# Editing a minibinder against a Rhodospirillum rubrum DUF2249 protein

The binder covers a mixed surface on a DUF2249 domain-containing protein from Rhodospirillum rubrum: a helix bearing a phenylalanine and two glutamates, a strand running from aspartates to valines, and the neighbouring loops. The binder has 89 residues, with three strands and two helices. All structures and binding effects here come from computation, not measurement.

Target sequence: MDDDTSPDLDLRGLAPPAPMVAILTRIDEGRATAPFTVTLPHYPAPLFEELERRGWDADVLSVGLDGARLRLFPARRR

Starting binder sequence: SKERRKYIKRLKKKHKELKRLKKKLEKKYEKDPNVEFRMTVVLDKDGRGIAGNIRLYRNGERVIFNPEYSKDEKELDKIIKILKKILKQ

The predicted pose of the binder on its target:
């Protein structure tokens, strides 16, 4: 089990599409350049394609009644 | 119930097999600069295995891209078969 001590961005309580918009805006505005962790109200299947388009990816750390927790990071595609 | 506990026990066994297969695939491709493999295998709070979100790229192109996950026994069996097939290639 990898325990990531990066700041956790808690987006629970937001209605779709606000959690995804918040993540992608942080990436698009260049405020995120290193890995960070997010907590979301639901498993974010649509997010993975949007991350791919931006050269990012994610590891799913947990899924449960409290939502989903992901570690997002820049990823190289070749 | 007794039947539910038996079912959860079977799912935990499949979770262990999925973790083993994921590690094998990661090792298979760890030094291959042309292949990227990533998938999700986690336990939920009930101890049930969740697997899916399989991404496989070869030379920068999608070979597999399925962002969904499963926790149903039959669906996990299908994922196990897919991973075993990839390992043989």
């Amino acid at each position: 089990m990898d325990d990531d001590t990066s700041p956790d961005l808690d987006l629970r309580g937001l209605a779709p599409p606000a959690p995804m918009v918040a993540i992608l805006t942080r990436i698009d505005e260049g405020r995120a350049t290193a890995p960070f962790t997010v907590t979301l109200p639901h498993y974010p299947a649509p997010l993975f394609e949007e991350l791919e388009r931006r050269g990012w990816d994610a590891d799913v750390l947990s899924v449960g009644l409290d939502g989903a927790r992901l570690r997002l990071f820049p990823a190289r595609r070749r | 119930s007794k039947e539910r506990r038996k079912y959860i026990k079977r799912l935990k066994k499949k979770h262990k097999e999925l973790k083993r297969l994921k590690k094998k695939l990661e090792k298979k491709y760890e030094k291959d600069p042309n292949v990227e493999f990533r998938m999700t295998v986690v336990l939920d709070k009930d101890g049930r295995g969740i697997a899916g979100n399989i991404r496989l790229y070869r030379n920068g192109e999608r070979v597999i891209f399925n962002p969904e996950y499963s926790k149903d026994e039959k669906e996990l069996d299908k994922i196990i078969k897919i991973l075993k097939k990839i390992l043989k290639q």

Each mutant is built from, and compared with, the working design, meaning the best so far. Residues belong to the binder unless identified as the target's.

## 1. Thr40Ser and Arg62Asn

What happens when these two strand residues shrink?

Prediction: The mutant is expected to be a stronger binder and becomes the working design. In the first strand, Ser40 keeps threonine's contact with target Val60, adds a hydrogen bond to its backbone and reaches target Asp59. In the third strand, Asn62 gives up arginine's salt bridges to target Glu49 and Glu52. A closer fit at position 40 may outweigh that loss, though this pair alone cannot separate the effects.

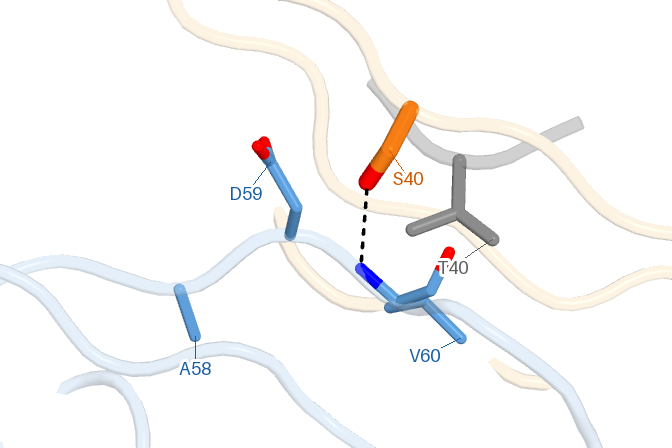
Thr40Ser beside target Ala58, Asp59 and Val60, with the old side chain gray, the new one orange and target residues blue. Dashes in these pictures mark polar contacts in a single prediction; the text follows the consensus of the predictions, so the two can differ.

## 2. Glu36Arg, Lys45Met and Pro67Leu

How do a charge reversal and two hydrophobic replacements fare?

Prediction: A much weaker binder is expected. Arg36, in the first strand, gains a salt bridge to target Glu52. However, loop residue Met45 loses lysine's bridge to target Asp66, and Leu67, in the third strand, gives up proline's packing against target Phe48. Losing that packing, or proline's rigidity, may matter, but no single edit can be blamed.

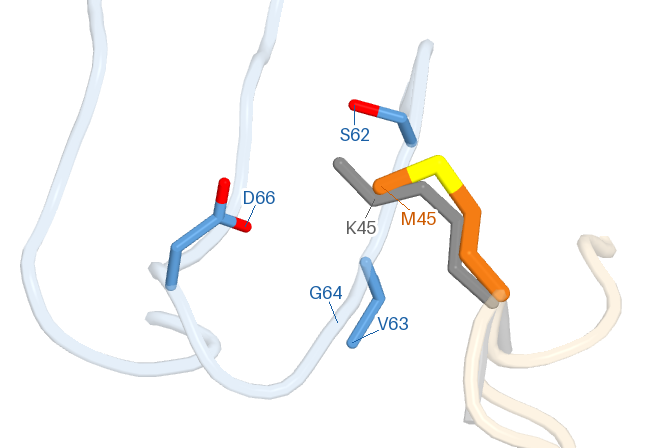
Lys45Met with target Ser62, Val63, Gly64 and Asp66.

## 3. Asn66Leu and Ile82Lys

What follows from editing the third strand and second helix together?

Prediction: Binding is expected to stay about the same, and the edits are not kept. Neither position makes a lasting contact with the target before or after, which probably explains why such different chemistry is tolerated.

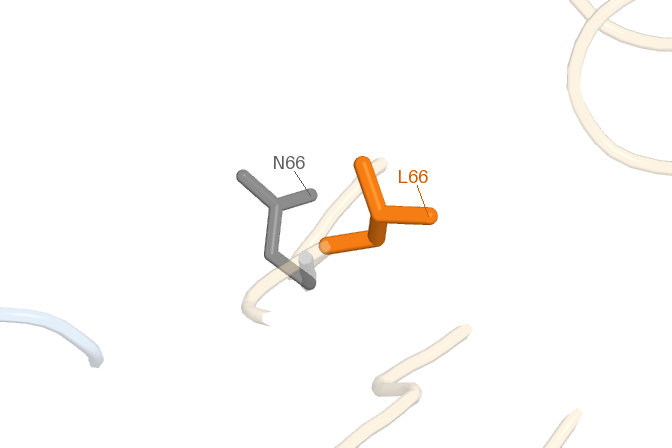
Asn66Leu, with no target residue near enough to be drawn.

## 4. Asn62Arg

What does returning arginine to position 62 do?

Prediction: This mutant is expected to bind more strongly and is the new working design. Where asparagine had no stable contact, the long, positive arginine again bridges to Glu49 and Glu52 on the target helix. Only Thr40Ser now differs from the start, so the first mutant's gain evidently came from serine, despite the loss of arginine.

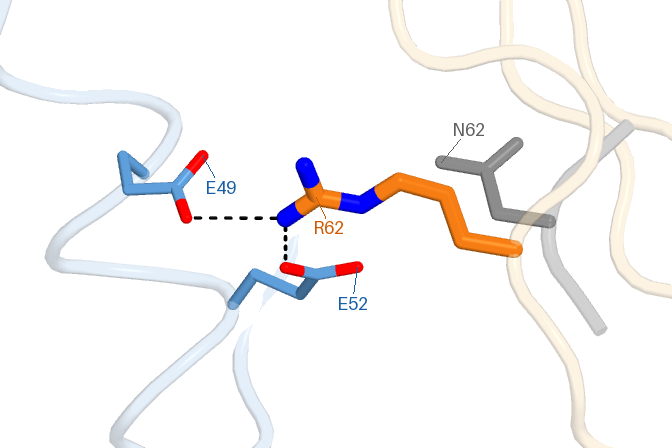
Asn62Arg with target Glu49 and Glu52.

## 5. Asp44Pro

How does proline behave in the loop between the first two strands?

Prediction: The result is expected to be a far weaker binder. Asp44 rests against target Val63, which proline only grazes. Two neighbours also lose hydrogen bonds: Lys45 to the backbone of target Val63, and Asp46 to that of target Leu65. Proline restricts backbone geometry, so it probably bends the loop out of position.

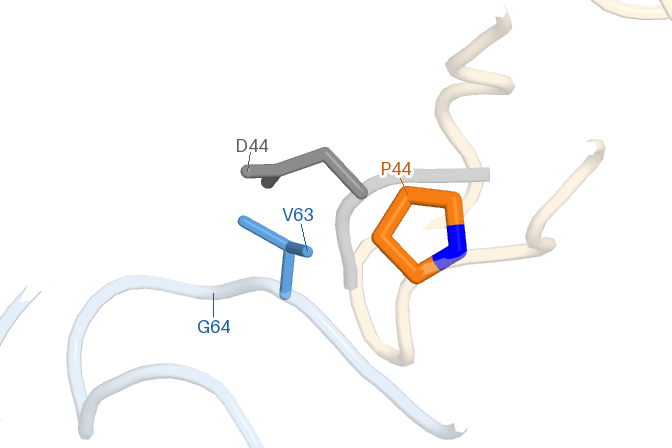
Asp44Pro with target Val63 and Gly64.

## 6. Asp46Ala, Arg62His and Pro67Phe

What comes of one loop edit and two third-strand edits?

Prediction: Expected binding is much weaker. Ala46 still touches target Leu65 but loses aspartate's hydrogen bond to its backbone. His62, shorter and mostly uncharged, forms neither of arginine's salt bridges. Phe67 loses proline's contacts with target Tyr43 and Phe48, although Glu68 picks up both partners. Any of the three edits could contribute.

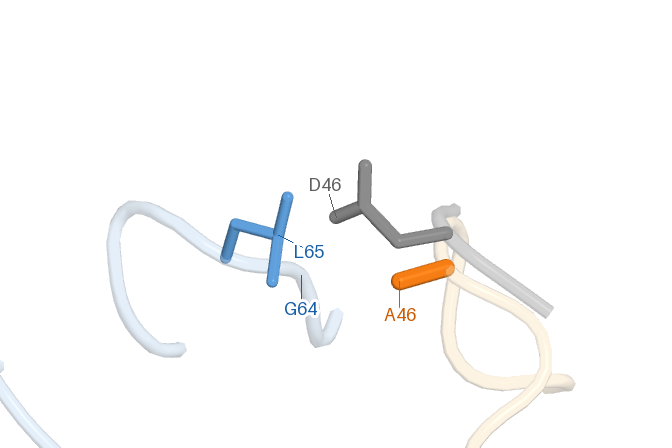
Asp46Ala with target Gly64 and Leu65.

## 7. Lys45Asp, Arg48Lys and Arg62Ala

What is the effect of replacing three basic residues?

Prediction: This combination is expected to make a much weaker binder. In the loop, Asp45 keeps its backbone hydrogen bond to target Val63 but cannot form a salt bridge with target Asp66, and Lys48 loses arginine's hydrogen bond to the backbone of target Gly64. Ala62 reaches neither target glutamate. Less positive charge plausibly suits this acidic surface poorly, but each edit's share is unknown.

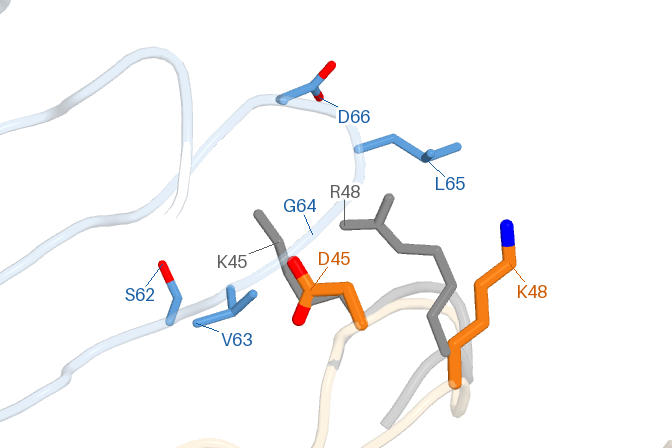
Lys45Asp and Arg48Lys along the target stretch from Ser62 to Asp66.

## 8. Ala51Leu

How does a larger side chain fare here in the second strand?

Prediction: The leucine mutant is expected to be a far weaker binder. Ala51 nestles against target Tyr43 and Val63, and leucine additionally reaches target Val60. Yet Gly52 loses its backbone hydrogen bond to target Tyr43, Ser40 leaves target Asp59 and Asp44 leaves target Val63. The extra bulk seems to wedge a snug interface apart.

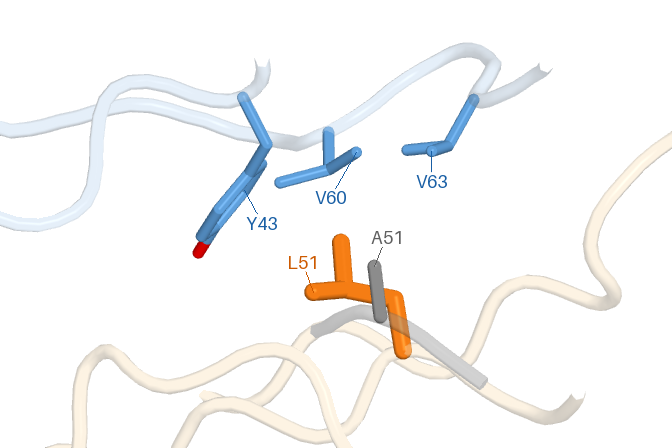
Ala51Leu with target Tyr43, Val60 and Val63.

## 9. Lys45Asn

What happens when this loop lysine becomes neutral and polar?

Prediction: No appreciable change in binding is expected, so Lys45 stays. Asparagine loses the salt bridge to target Asp66 and the contact with target Gly64, but keeps the backbone pairing with target Val63 and adds another hydrogen bond there. The bridge thus appears replaceable, and its loss alone is unlikely to explain mutants 2 and 7.

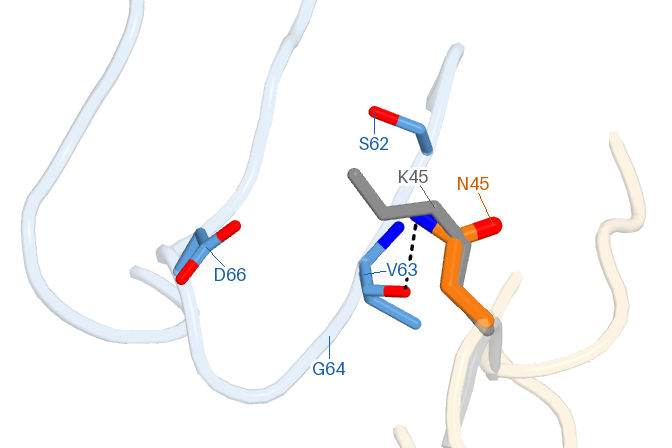
Lys45Asn with target Ser62, Val63, Gly64 and Asp66.

## 10. Glu26Lys, Glu68Ile and Ile86Glu

How do edits to both helices and the third strand play out?

Prediction: A stronger binder is expected, and all three edits enter the working design. Helical positions 26 and 86 have no persistent target contact in either form. Glu68 only brushes target Tyr43, whereas Ile68 hydrogen-bonds to it through the backbone, as Pro67 did before. Isoleucine favors strand geometry and may steady this segment, though the helix edits could act indirectly.

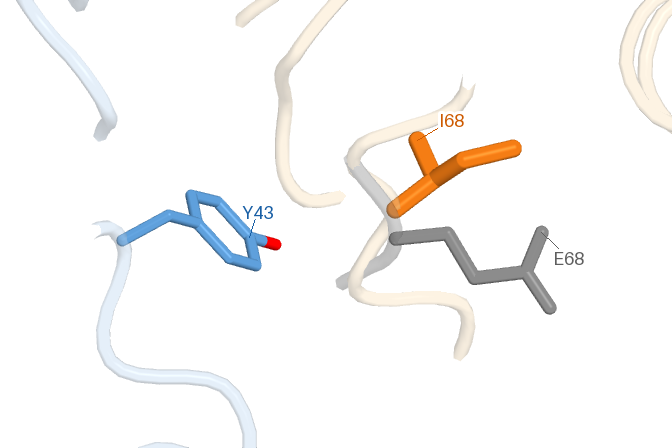
Glu68Ile with target Tyr43.

## 11. Lys45Glu, Tyr57Arg and Ile68Ala

What results from changing the loop and two strands at once?

Prediction: The mutant is expected to bind more weakly. Glu45 retains only its backbone pairing with target Val63. In the second strand, Arg57 trades tyrosine's hydrogen bond and packing with target Glu52 for a salt bridge, but lies near the like-charged target Arg76. Ala68 loses the hydrogen bond to target Tyr43. The new bridge apparently cannot offset the combined costs.

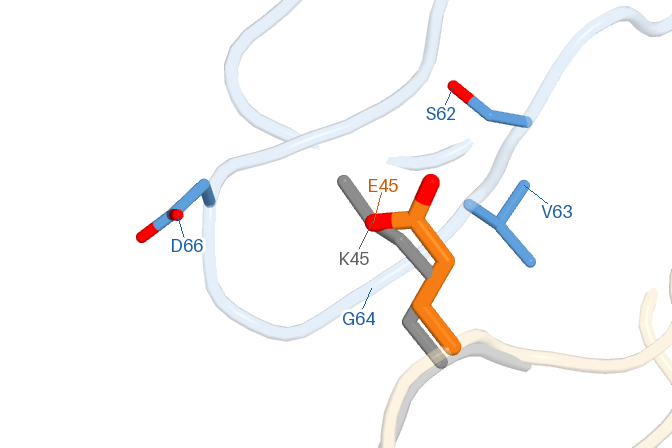
Lys45Glu with target Ser62, Val63, Gly64 and Asp66.

## 12. Ile68Glu

What if position 68 alone returns to glutamate?

Prediction: The reversion is expected to give a weaker binder. The backbone hydrogen bond to target Tyr43 shifts back to Pro67, and Arg55 loses its links to target Ala58 and Asp59. With the helix edits unchanged, this supports a role for isoleucine in mutant 10, perhaps through strand positioning.

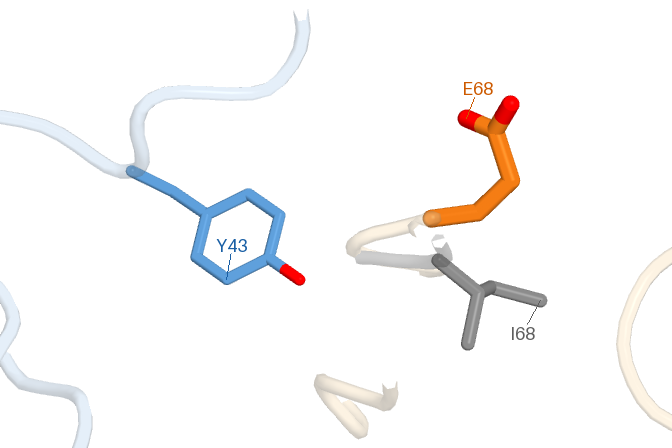
Ile68Glu with target Tyr43.

## 13. Asp46Glu, Ile68Gly and Tyr69Glu

How does a longer loop side chain combine with two third-strand edits?

Prediction: Weaker binding is expected. Glu46 preserves the hydrogen bond to the backbone of target Leu65, though Arg48 loses its own to target Gly64. Gly68 still bonds to target Tyr43, so that bond does not require isoleucine. Glu69 keeps tyrosine's contact with target Tyr43 but loses target Val63. Reduced packing and glycine's flexibility are both plausible causes.

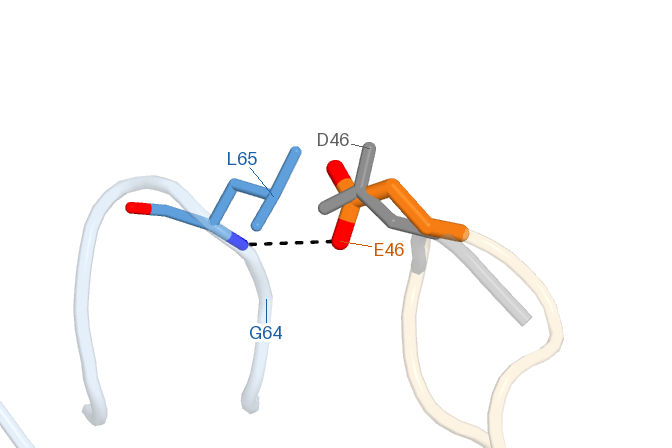
Asp46Glu with target Gly64 and Leu65.

## 14. Arg55Ala

What does trimming this second-strand arginine do?

Prediction: Alanine here is expected to yield a much weaker binder. Arg55 forms salt bridges with target Asp57 and Asp59 and a hydrogen bond to the backbone of target Ala58. Alanine scarcely reaches the first of these, and Tyr57 also disengages from target Glu52. Arginine probably anchors this part of the interface.

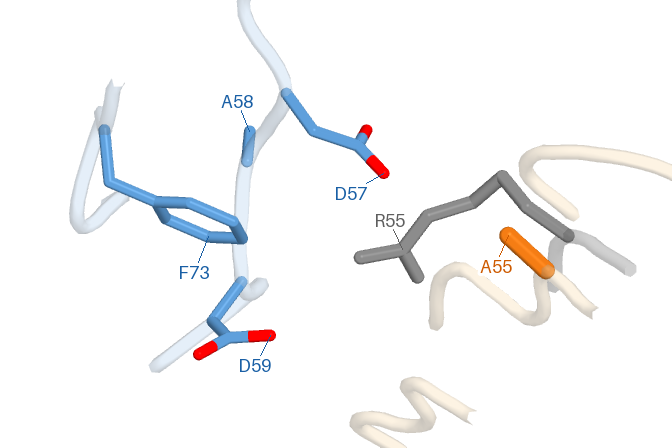
Arg55Ala with target Asp57, Ala58, Asp59 and Phe73.

## 15. Phe65Asp

How does an acid fare in place of this third-strand aromatic residue?

Prediction: The mutant is expected to be a far weaker binder. Phe65 lies across Phe48, Glu49 and Glu52 of the target helix. Aspartate removes that packing and puts negative charge beside target Glu52, so lost nonpolar contact and repulsion likely act together.

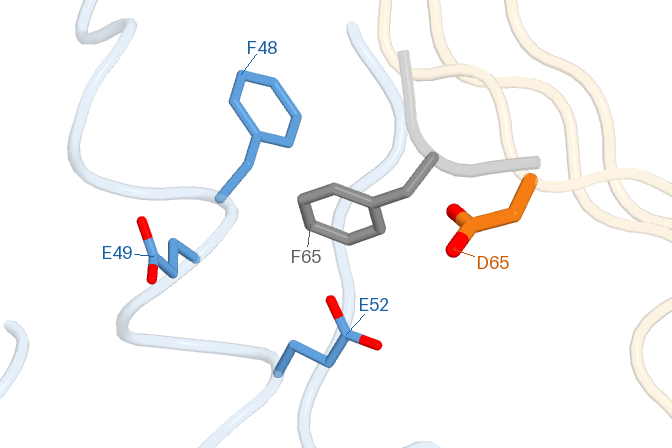
Phe65Asp with target Phe48, Glu49 and Glu52.

## 16. Arg62Glu

What follows from reversing the charge at position 62?

Prediction: A weaker binder is expected. Both salt bridges to the target helix disappear, and glutamate sits near the like-charged target Glu52. Together with the asparagine comparison, this suggests that the position benefits from positive charge.

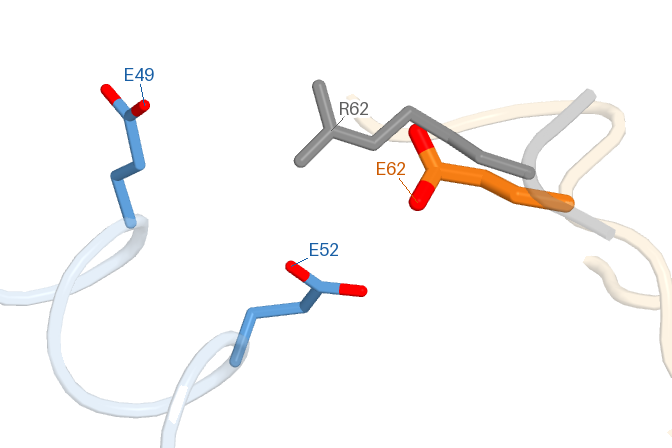
Arg62Glu with target Glu49 and Glu52.

## The resulting design

The best design overall is mutant 10, which differs from the start by Glu26Lys, Thr40Ser, Glu68Ile and Ile86Glu. It is expected to be a much stronger binder than the starting design, and its interface is modelled with confidence.

Final binder sequence: SKERRKYIKRLKKKHKELKRLKKKLKKKYEKDPNVEFRMSVVLDKDGRGIAGNIRLYRNGERVIFNPIYSKDEKELDKIIKILKKELKQ

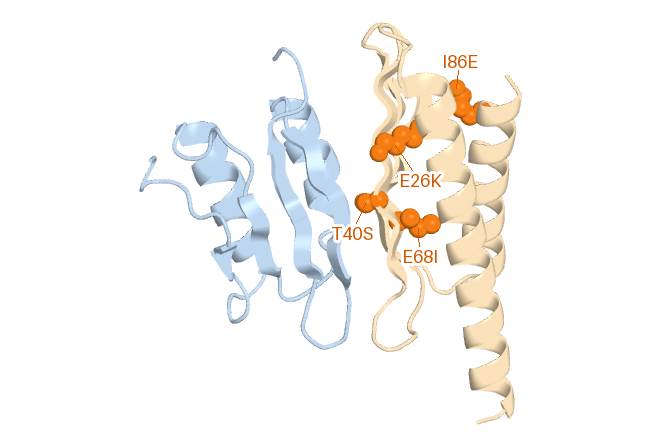
The final complex, with the target pale blue, the binder pale orange and side chains that differ from the start as orange spheres.

## What this target wants from a binder

The predictions favor long, positive side chains facing the target's acids: Arg55 at target Asp57 and Asp59, and Arg62 at target Glu49 and Glu52. They also favor aromatic Phe65 across the target helix and isoleucine over glutamate at position 68. Pro67 and Tyr69 pack against target Phe48 and Tyr43 respectively, and Tyr57 against target Glu52, though none is edited alone.

Close approaches appear to need small residues, with Ser40 at target Val60 and Ala51 against target Tyr43 and Val63. The loop from Asp44 to Arg48 seems to depend on hydrogen bonds to the target backbone from Val63 to Leu65, with either lysine or asparagine serving at position 45.

The predictions argue against proline at 44, bulk at 51, a shortened side chain at 55, and acids at 62 or 65.